Interviewer: How does a binder cover a greasy surface while also satisfying the backbone hydrogen bonds of a strand running through it? That is the problem posed by this PHP domain-containing protein from a Schekmanbacteria bacterium.

The target sequence is: MDKGAHFYKCDFQVHTPRDLNWSGENATTADERKVYAEELIRSCREKGIGALAITDHHDFVFFPYIKKAAESEQDTYGNKIESERKIIVFPGLELTLATPPCQALLILDTNFPENLLHGVLTTLAITPYTKW

The starting minibinder, 92 residues long, is: GVRDLSFAEVVRRLLAYLSSLPGFSFSFSPVRVTSRESLRRVFRDFDIDVEIEPDRVRAFRFEYEGHRVLIIIVLPPRGPRRDLVFRDFDVS

This is the structural model for those sequences.
């Protein structure tokens, strides 16, 4: 077992087309979201980012797409990225709080059960601005 | 909604939700982050080093049946969020 520290370049405040202030191209179908997620992972690879947290304000819609894109990432020759080099994707939320007035990042384990993510939204009284 | 919640209420609600899940044991080990060393301890299971001013970060970590939950509060001045996004630097 590798006992040395492994430090990653990280982006823990990633927003997706689910952001109400999103100015880019929307992605509302499964195919569109898959393409967006693959492009995001490619961009992260190019920038040397080794871990990211998907921290939209209202939902976890893009997290499963982005995690799958990272797991399925291929190099320029069509080979899968080796497990130790795969980009790590965490589910998360960006919370706007009144007390104290701040923006906080909730970051959950990369293996947090996907079927339990909705319960996080419910317990925090987060409702999407539009239906999912 | 959530923007009416305090940080303490967010933590309380998450703890209650996780504790309600069937077939699980749960422990809570909050960590108050006041230094880079404290922040590194919070992130040790991820092997992540965070470059953030210590007195602008509050972090709470707890474990739930092998799953780790991390809440990081960054207390920025109000303004464009992109200018206040914290990043780790890789060392790999």
């Amino acid at each position: 077992m590798d006992k040395g520290a492994h430090f990653y370049k990280c982006d823990f405040q990633v927003h997706t087309p689910r952001d109400l202030n999103w100015s880019g191209e929307n992605a509302t179908t499964a195919d569109e979201r898959k393409v967006y997620a693959e492009e995001l992972i490619r961009s992260c690879r190019e920038k040397g980012i080794g871990a990211l947290a998907i921290t939209d304000h209202h939902d976890f819609v893009f997290f499963p797409y982005i995690k799958k894109a990272a797991e399925s990432e291929q190099d320029t020759y069509g080979n899968k990225i080796e497990s130790e080099r795969k980009i790590i994707v965490f589910p998360g939320l960006e919370l706007t709080l009144a007390t104290p007035p701040c923006q906080a990042l909730l970051i959950l384990d990369t293996n947090f059960p996907e079927n339990l993510l909705h319960g996080v939204l419910t317990t925090l009284a987060i409702t999407p601005y539009t239906k999912w | 909604g959530v923007r009416d919640l305090s940080f303490a209420e967010v933590v309380r609600r998450l703890l209650a939700y996780l504790s309600s899940l069937p077939g699980f044991s749960f422990s809570f080990s909050p960590v108050r982050v006041t230094s880079r060393e404290s922040l590194r301890r919070v992130f040790r299971d991820f092997d992540i080093d965070v470059e953030i001013e210590p007195d602008r970060v509050r972090a709470f970590r707890f474990e739930y049946e092998g799953h780790r939950v991390l809440i990081i509060i960054v207390l920025p001045p109000r303004g464009p969020r992109r200018d206040l996004v914290f990043r780790d630097f890789d060392v790999s």

Designer: It begins with its third strand paired to the target's strand, and its first helix against a target helix. Every structure and binding effect we discuss is predicted by computation, not measured. Each design is compared with the template, the best design so far.

Interviewer: What does L14I do in the binder's first helix?

Designer: L14 rests against target V120. Computed binding holds steady, so the template stays. The pose shifts and isoleucine meets target L124 instead, apparently trading one hydrophobic contact for another.

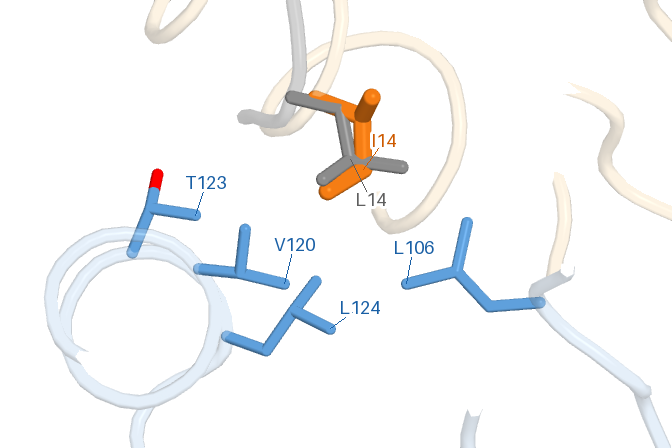
L14I near target L106, V120, T123 and L124, with the old side chain gray, the new one orange and target residues blue. Throughout, dashed lines are the polar contacts of just the one model drawn; the description keeps to bonds found in a majority of the models.

Interviewer: And L21F, in a binder loop?

Designer: L21 touches target L116. Predicted affinity is about the same. Phenylalanine keeps that partner, so its larger ring seems to add little.

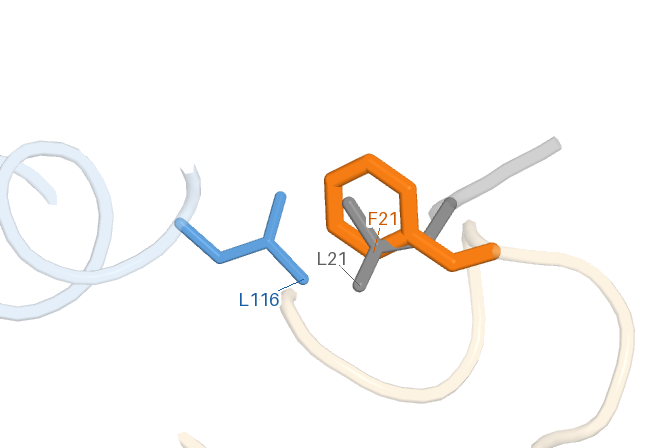
L21F beside target L116.

Interviewer: What about V91A, near the binder's tail?

Designer: V91 only grazes target Y8. The design scores level with the template. Alanine has no lasting contact, but there is probably little to lose here.

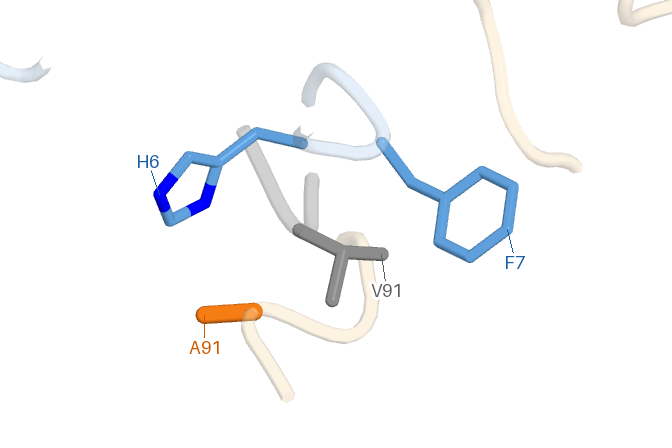
V91A with target H6 and F7.

Interviewer: How does I73V fare in the third strand?

Designer: I73 lies against target C102 and A104. Computed binding hardly changes. The pose moves and valine just brushes A104, suggesting that a smaller hydrophobic group suffices in this arrangement.

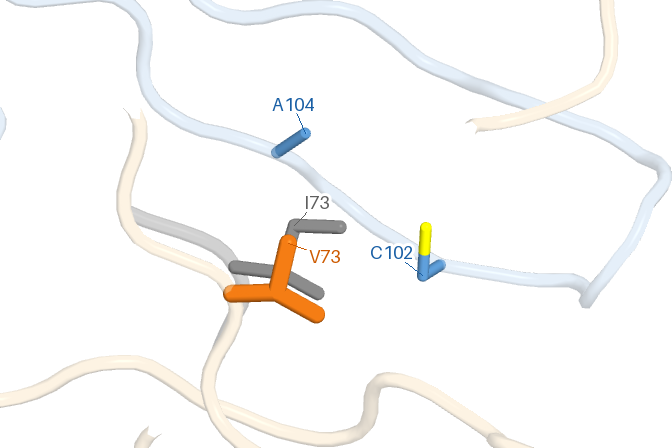
I73V beside target C102 and A104.

Interviewer: And F43V, in the second helix?

Designer: F43 makes glancing contact with target F12. Predicted affinity stays roughly where it is. The pose shifts and valine has no stable partner, so the ring probably contributes little in the starting design.

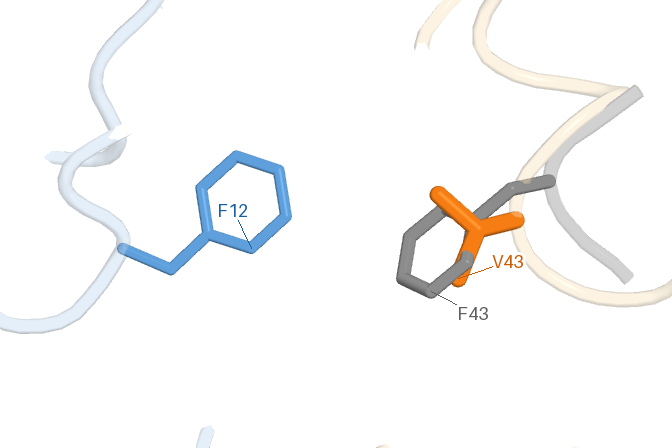
F43V near target F12.

Interviewer: What happens with L70M, in the third strand?

Designer: L70 shares a backbone hydrogen bond with target I107. Computed binding goes up sharply, and this becomes the template. M70 bonds to target D109 instead, so the strand pairing slides by two residues. Binder L5 gains a backbone bond to target A98, while binder F46 and I48 reach target T110 and F90, respectively. Some contacts disappear, including binder V2's bond to target A125. The gain likely comes from this new alignment as a whole.

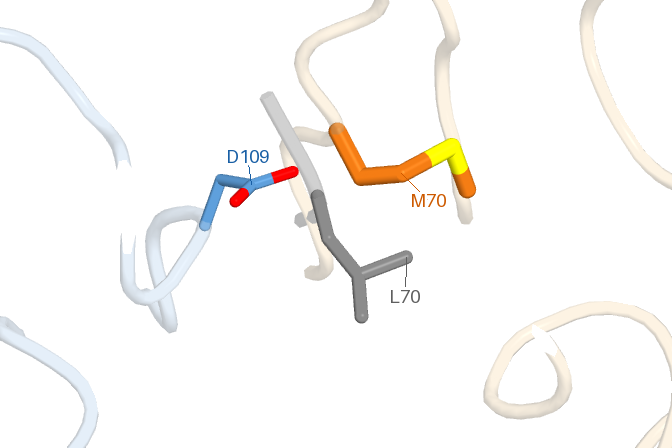
L70M near target D109, with the old binder laid onto the new pose.

Interviewer: What about I72L, along the same strand?

Designer: I72 now pairs with the backbone of target I107. Predicted affinity decreases greatly, and the edit is dropped. Leucine keeps that bond and even adds packing against I107, though binder I52 loses target F12. The contacts hardly explain such a fall; perhaps beta-branched isoleucine supports the strand shape better.

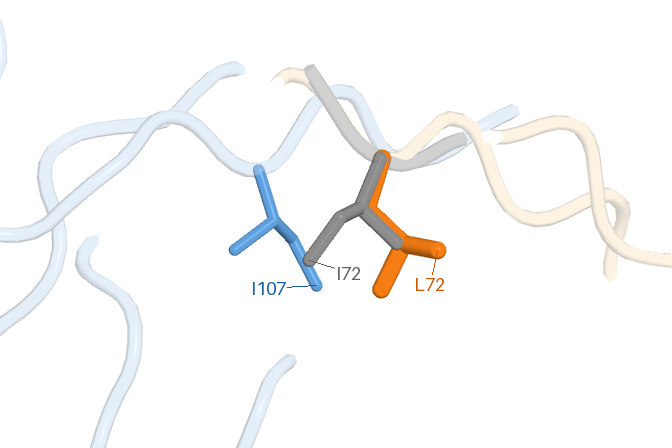
I72L beside target I107.

Interviewer: How do the loop edits V2P, L75F and L84I do together?

Designer: V2 bonds to the backbone of target L124 and touches I126. L75 skims target A104, and L84 skims target Q13 and L105. This design is expected to be a stronger binder, and all three edits enter the template. P2 and I84 make no lasting contact, but F75 nestles among target L97, P100, C102 and A104, and binder D4 gains target T96 and A98. A ring filling that hydrophobic patch is a plausible reason, although no edit is isolated.

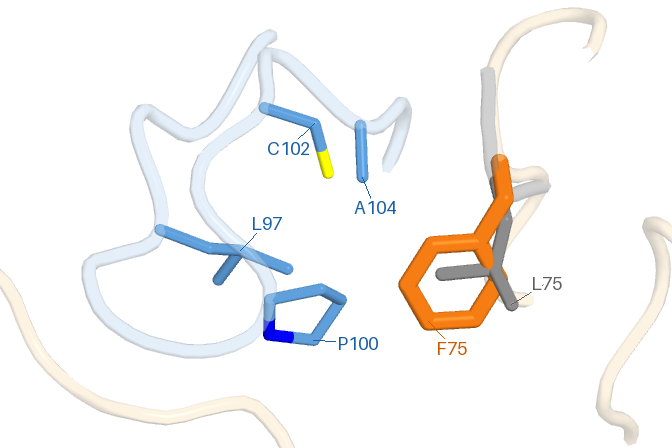
L75F among target L97, P100, C102 and A104.

Interviewer: And I48L, I72L and F89L?

Designer: Loop residue I48 contacts target Y8, A51 and F90, I72 pairs with target I107, and F89 grazes target D11. The design scores below the template and is set aside. L48 adds target I88, L72 keeps its bond, and L89 has no stable partner. I72L is a suspect given its earlier result, but the others may contribute.

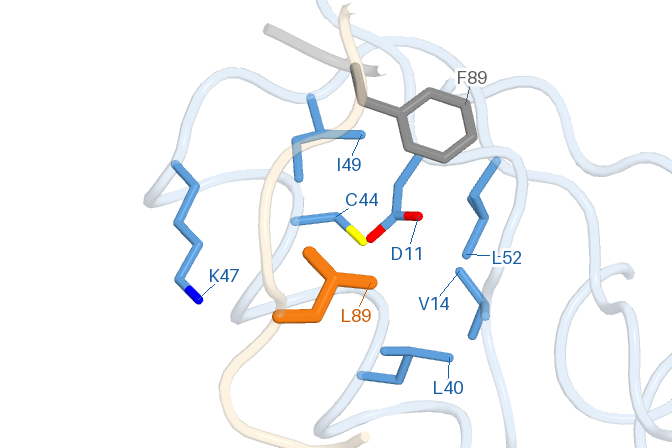
F89L with target residues including D11, K47 and I49, the old binder laid onto the new pose.

Interviewer: What does F46W do in the second helix?

Designer: F46 sits against target I88, F90 and T110. Predicted affinity increases, and W46 joins the template. Tryptophan keeps those partners and also reaches target D109, so its broader ring probably covers more of this partly hydrophobic, partly polar surface.

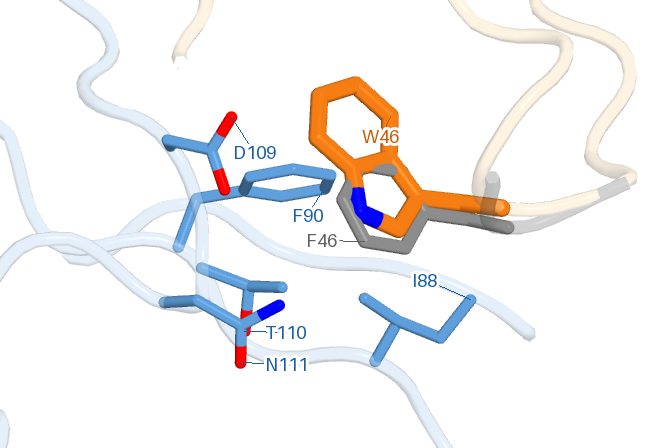
F46W with target I88, F90, D109, T110 and N111.

Interviewer: What of D49S, V74S and R87Q?

Designer: D49 and R87 lie in loops without steady partners, while V74 pairs with the backbone of target L105. Computed binding goes down steeply, so the template stays. The pose is too uncertain to assign new contacts. Serine favors strands less than valine and may loosen the pairing, but the charge changes could matter too.

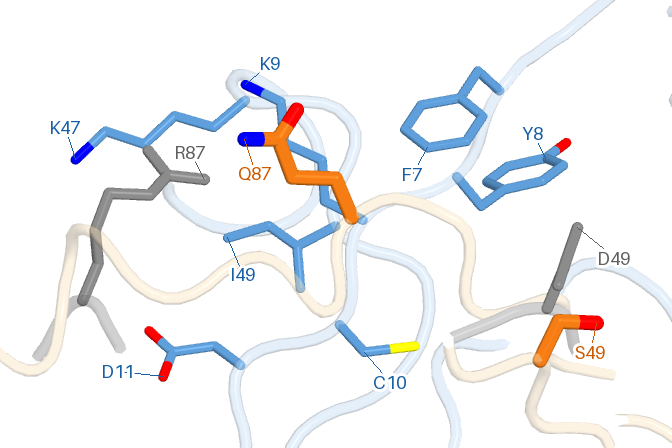
R87Q and D49S with target residues including F7, Y8 and D11, the variant laid onto the earlier design's pose.

Interviewer: How about L14M, Y17V and V69L?

Designer: L14 now touches target L106 and L124. Y17 hydrogen-bonds to target L116's backbone and covers G119, V120 and T123, while V69 meets target D109. The design scores about even with the template. M14 moves to target V120, V17 retains only target V120 and T123, and L69 adds target N111. Gains may offset the lost hydrogen bond.

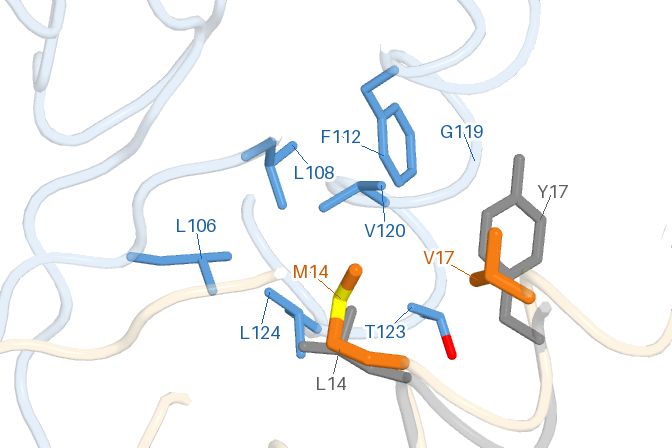
Y17V and L14M with target residues including L106, V120, T123 and L124.

Interviewer: And R13S, F24M and D90I?

Designer: R13, in the first helix, touches and hydrogen-bonds to target T123. In the loops, F24 brushes target F112 and L116, and D90 has no regular partner. Predicted affinity is essentially unchanged. In a shifted pose, S13 loses arginine's side-chain bond but keeps the backbone bond and packing, which may be enough. M24 has no lasting contact, and I90 skims target D11 and K47.

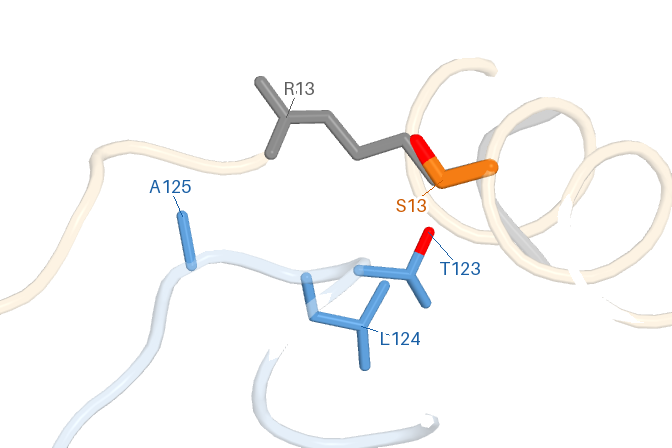
R13S beside target T123, L124 and A125.

Interviewer: What does the loop edit R81L do?

Designer: R81 has no persistent target contact in this template. Computed binding stays level. Leucine finds none either, which probably explains the indifference.

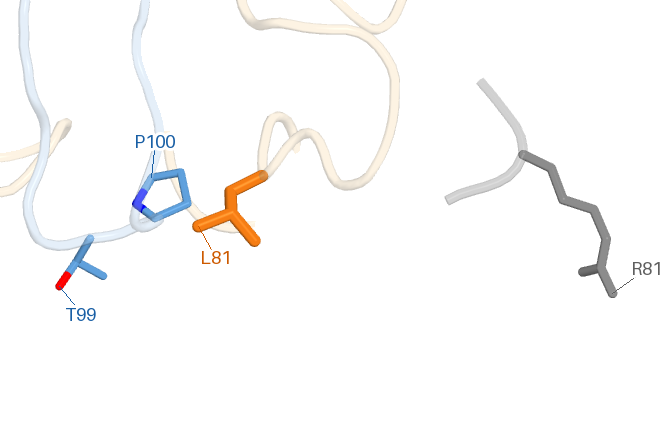
R81L with target T99 and P100, the old binder laid onto the new pose.

Interviewer: What happens with E51R, Y64N and F89L?

Designer: Y64, in the second strand, leans on target P113 and L116; E51 and F89 lack steady partners. This is expected to be a much weaker binder and is not kept. R51 reaches target F7, but N64 and L89 hold no contact, the pose shifts, and binder W46 loses target I88. Removing the tyrosine's cover from a hydrophobic patch may be responsible, though that edit is not isolated.

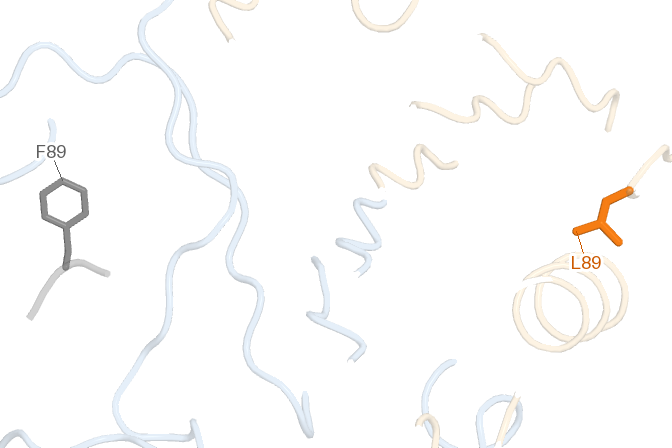
F89L with the old binder laid onto the new pose and no target residue close enough to draw.

Interviewer: And M70I, back in the third strand?

Designer: M70 holds target D109 through its backbone. Predicted affinity barely moves, and methionine stays. Isoleucine makes the same bonds, suggesting that this alignment does not require methionine. Why leucine gives a different one is not clear from the contacts.

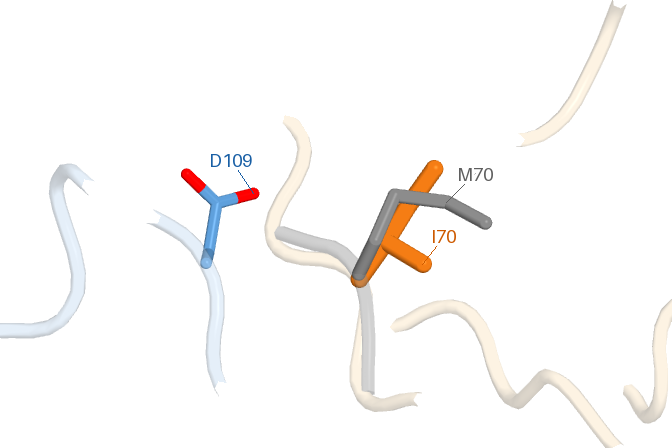
M70I beside target D109.

Interviewer: How does I73S fare?

Designer: I73 now rests on target L106. The design scores far below the template. Serine meets target A104 instead, the pose shifts, and binder W46 loses target I88 and T110. Valine is tolerated here, albeit in the earlier alignment, so the position probably needs a hydrophobic, strand-favoring side chain.

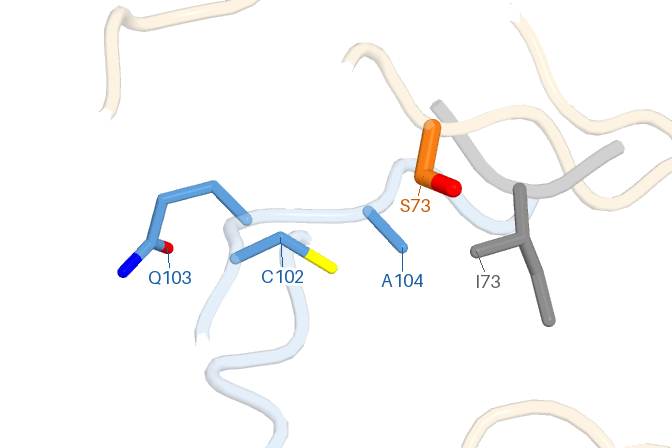
I73S with target C102, Q103 and A104, the old binder laid onto the new pose.

Interviewer: What about E51K, Y64M and F75M?

Designer: E51 has no stable partner, Y64 covers target P113 and L116, and F75 sits among target L97, P100, C102 and A104. Computed binding goes down a long way, so none is kept. K51 finds no partner, M64 moves to target F112, and M75 only grazes target C102. The pose shifts, costing binder W46 much of its contact. Flexible methionines may substitute poorly for flat rings, but both designs that change Y64 also reverse the charge at E51, so the causes remain entangled.

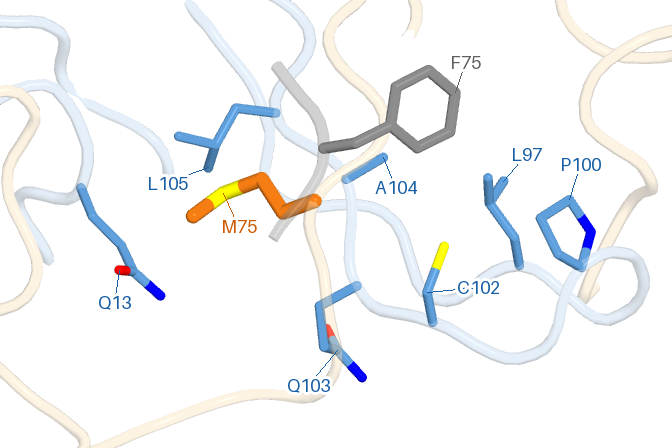
F75M with target residues including L97, P100, C102 and A104.

Interviewer: And R68K, in the third strand?

Designer: R68 lightly touches target D109. The design is expected to bind about as well as the template. Lysine keeps both the charge and the faint contact, so the two seem interchangeable.

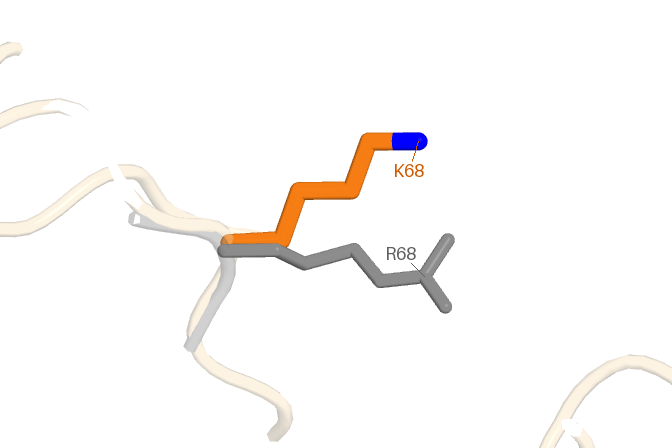
R68K, with no target residue close enough to draw.

Interviewer: Which design comes out best overall?

Designer: The template carrying V2P, F46W, L70M, L75F and L84I. Its predicted affinity is far above the starting design's, and its interface is modelled with confidence.

Its sequence is: GPRDLSFAEVVRRLLAYLSSLPGFSFSFSPVRVTSRESLRRVFRDWDIDVEIEPDRVRAFRFEYEGHRVMIIIVFPPRGPRRDIVFRDFDVS

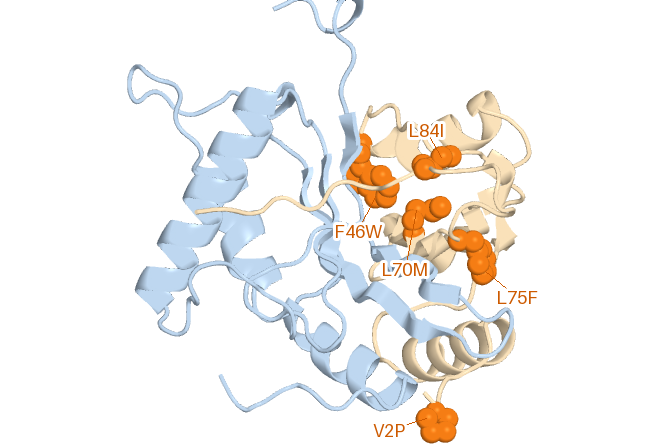
The whole final complex, with the target pale blue, the binder pale orange and side chains that differ from the start as orange spheres.

Interviewer: So what does this target want from a binder?

Designer: The predictions favor a paired strand, with binder positions 70, 72 and 74 bonding to the backbones of target D109, I107 and L105. Methionine or isoleucine suits 70, isoleucine suits 72, and 73 appears to need a hydrophobic side chain against target L106.

Around the strand, they favor aromatic rings: binder W46 over target I88 and F90 and, on evidence from combined edits only, F75 beside target P100 and Y64 against target P113 and L116. The binder's first helix covers the target helix around T123 and L124 but tolerates several substitutions.

They disfavor leucine at 70 or 72 and serine at 73. Less certainly, they warn against serine at 74, a positive charge at 51, and losing the rings at 64 and 75.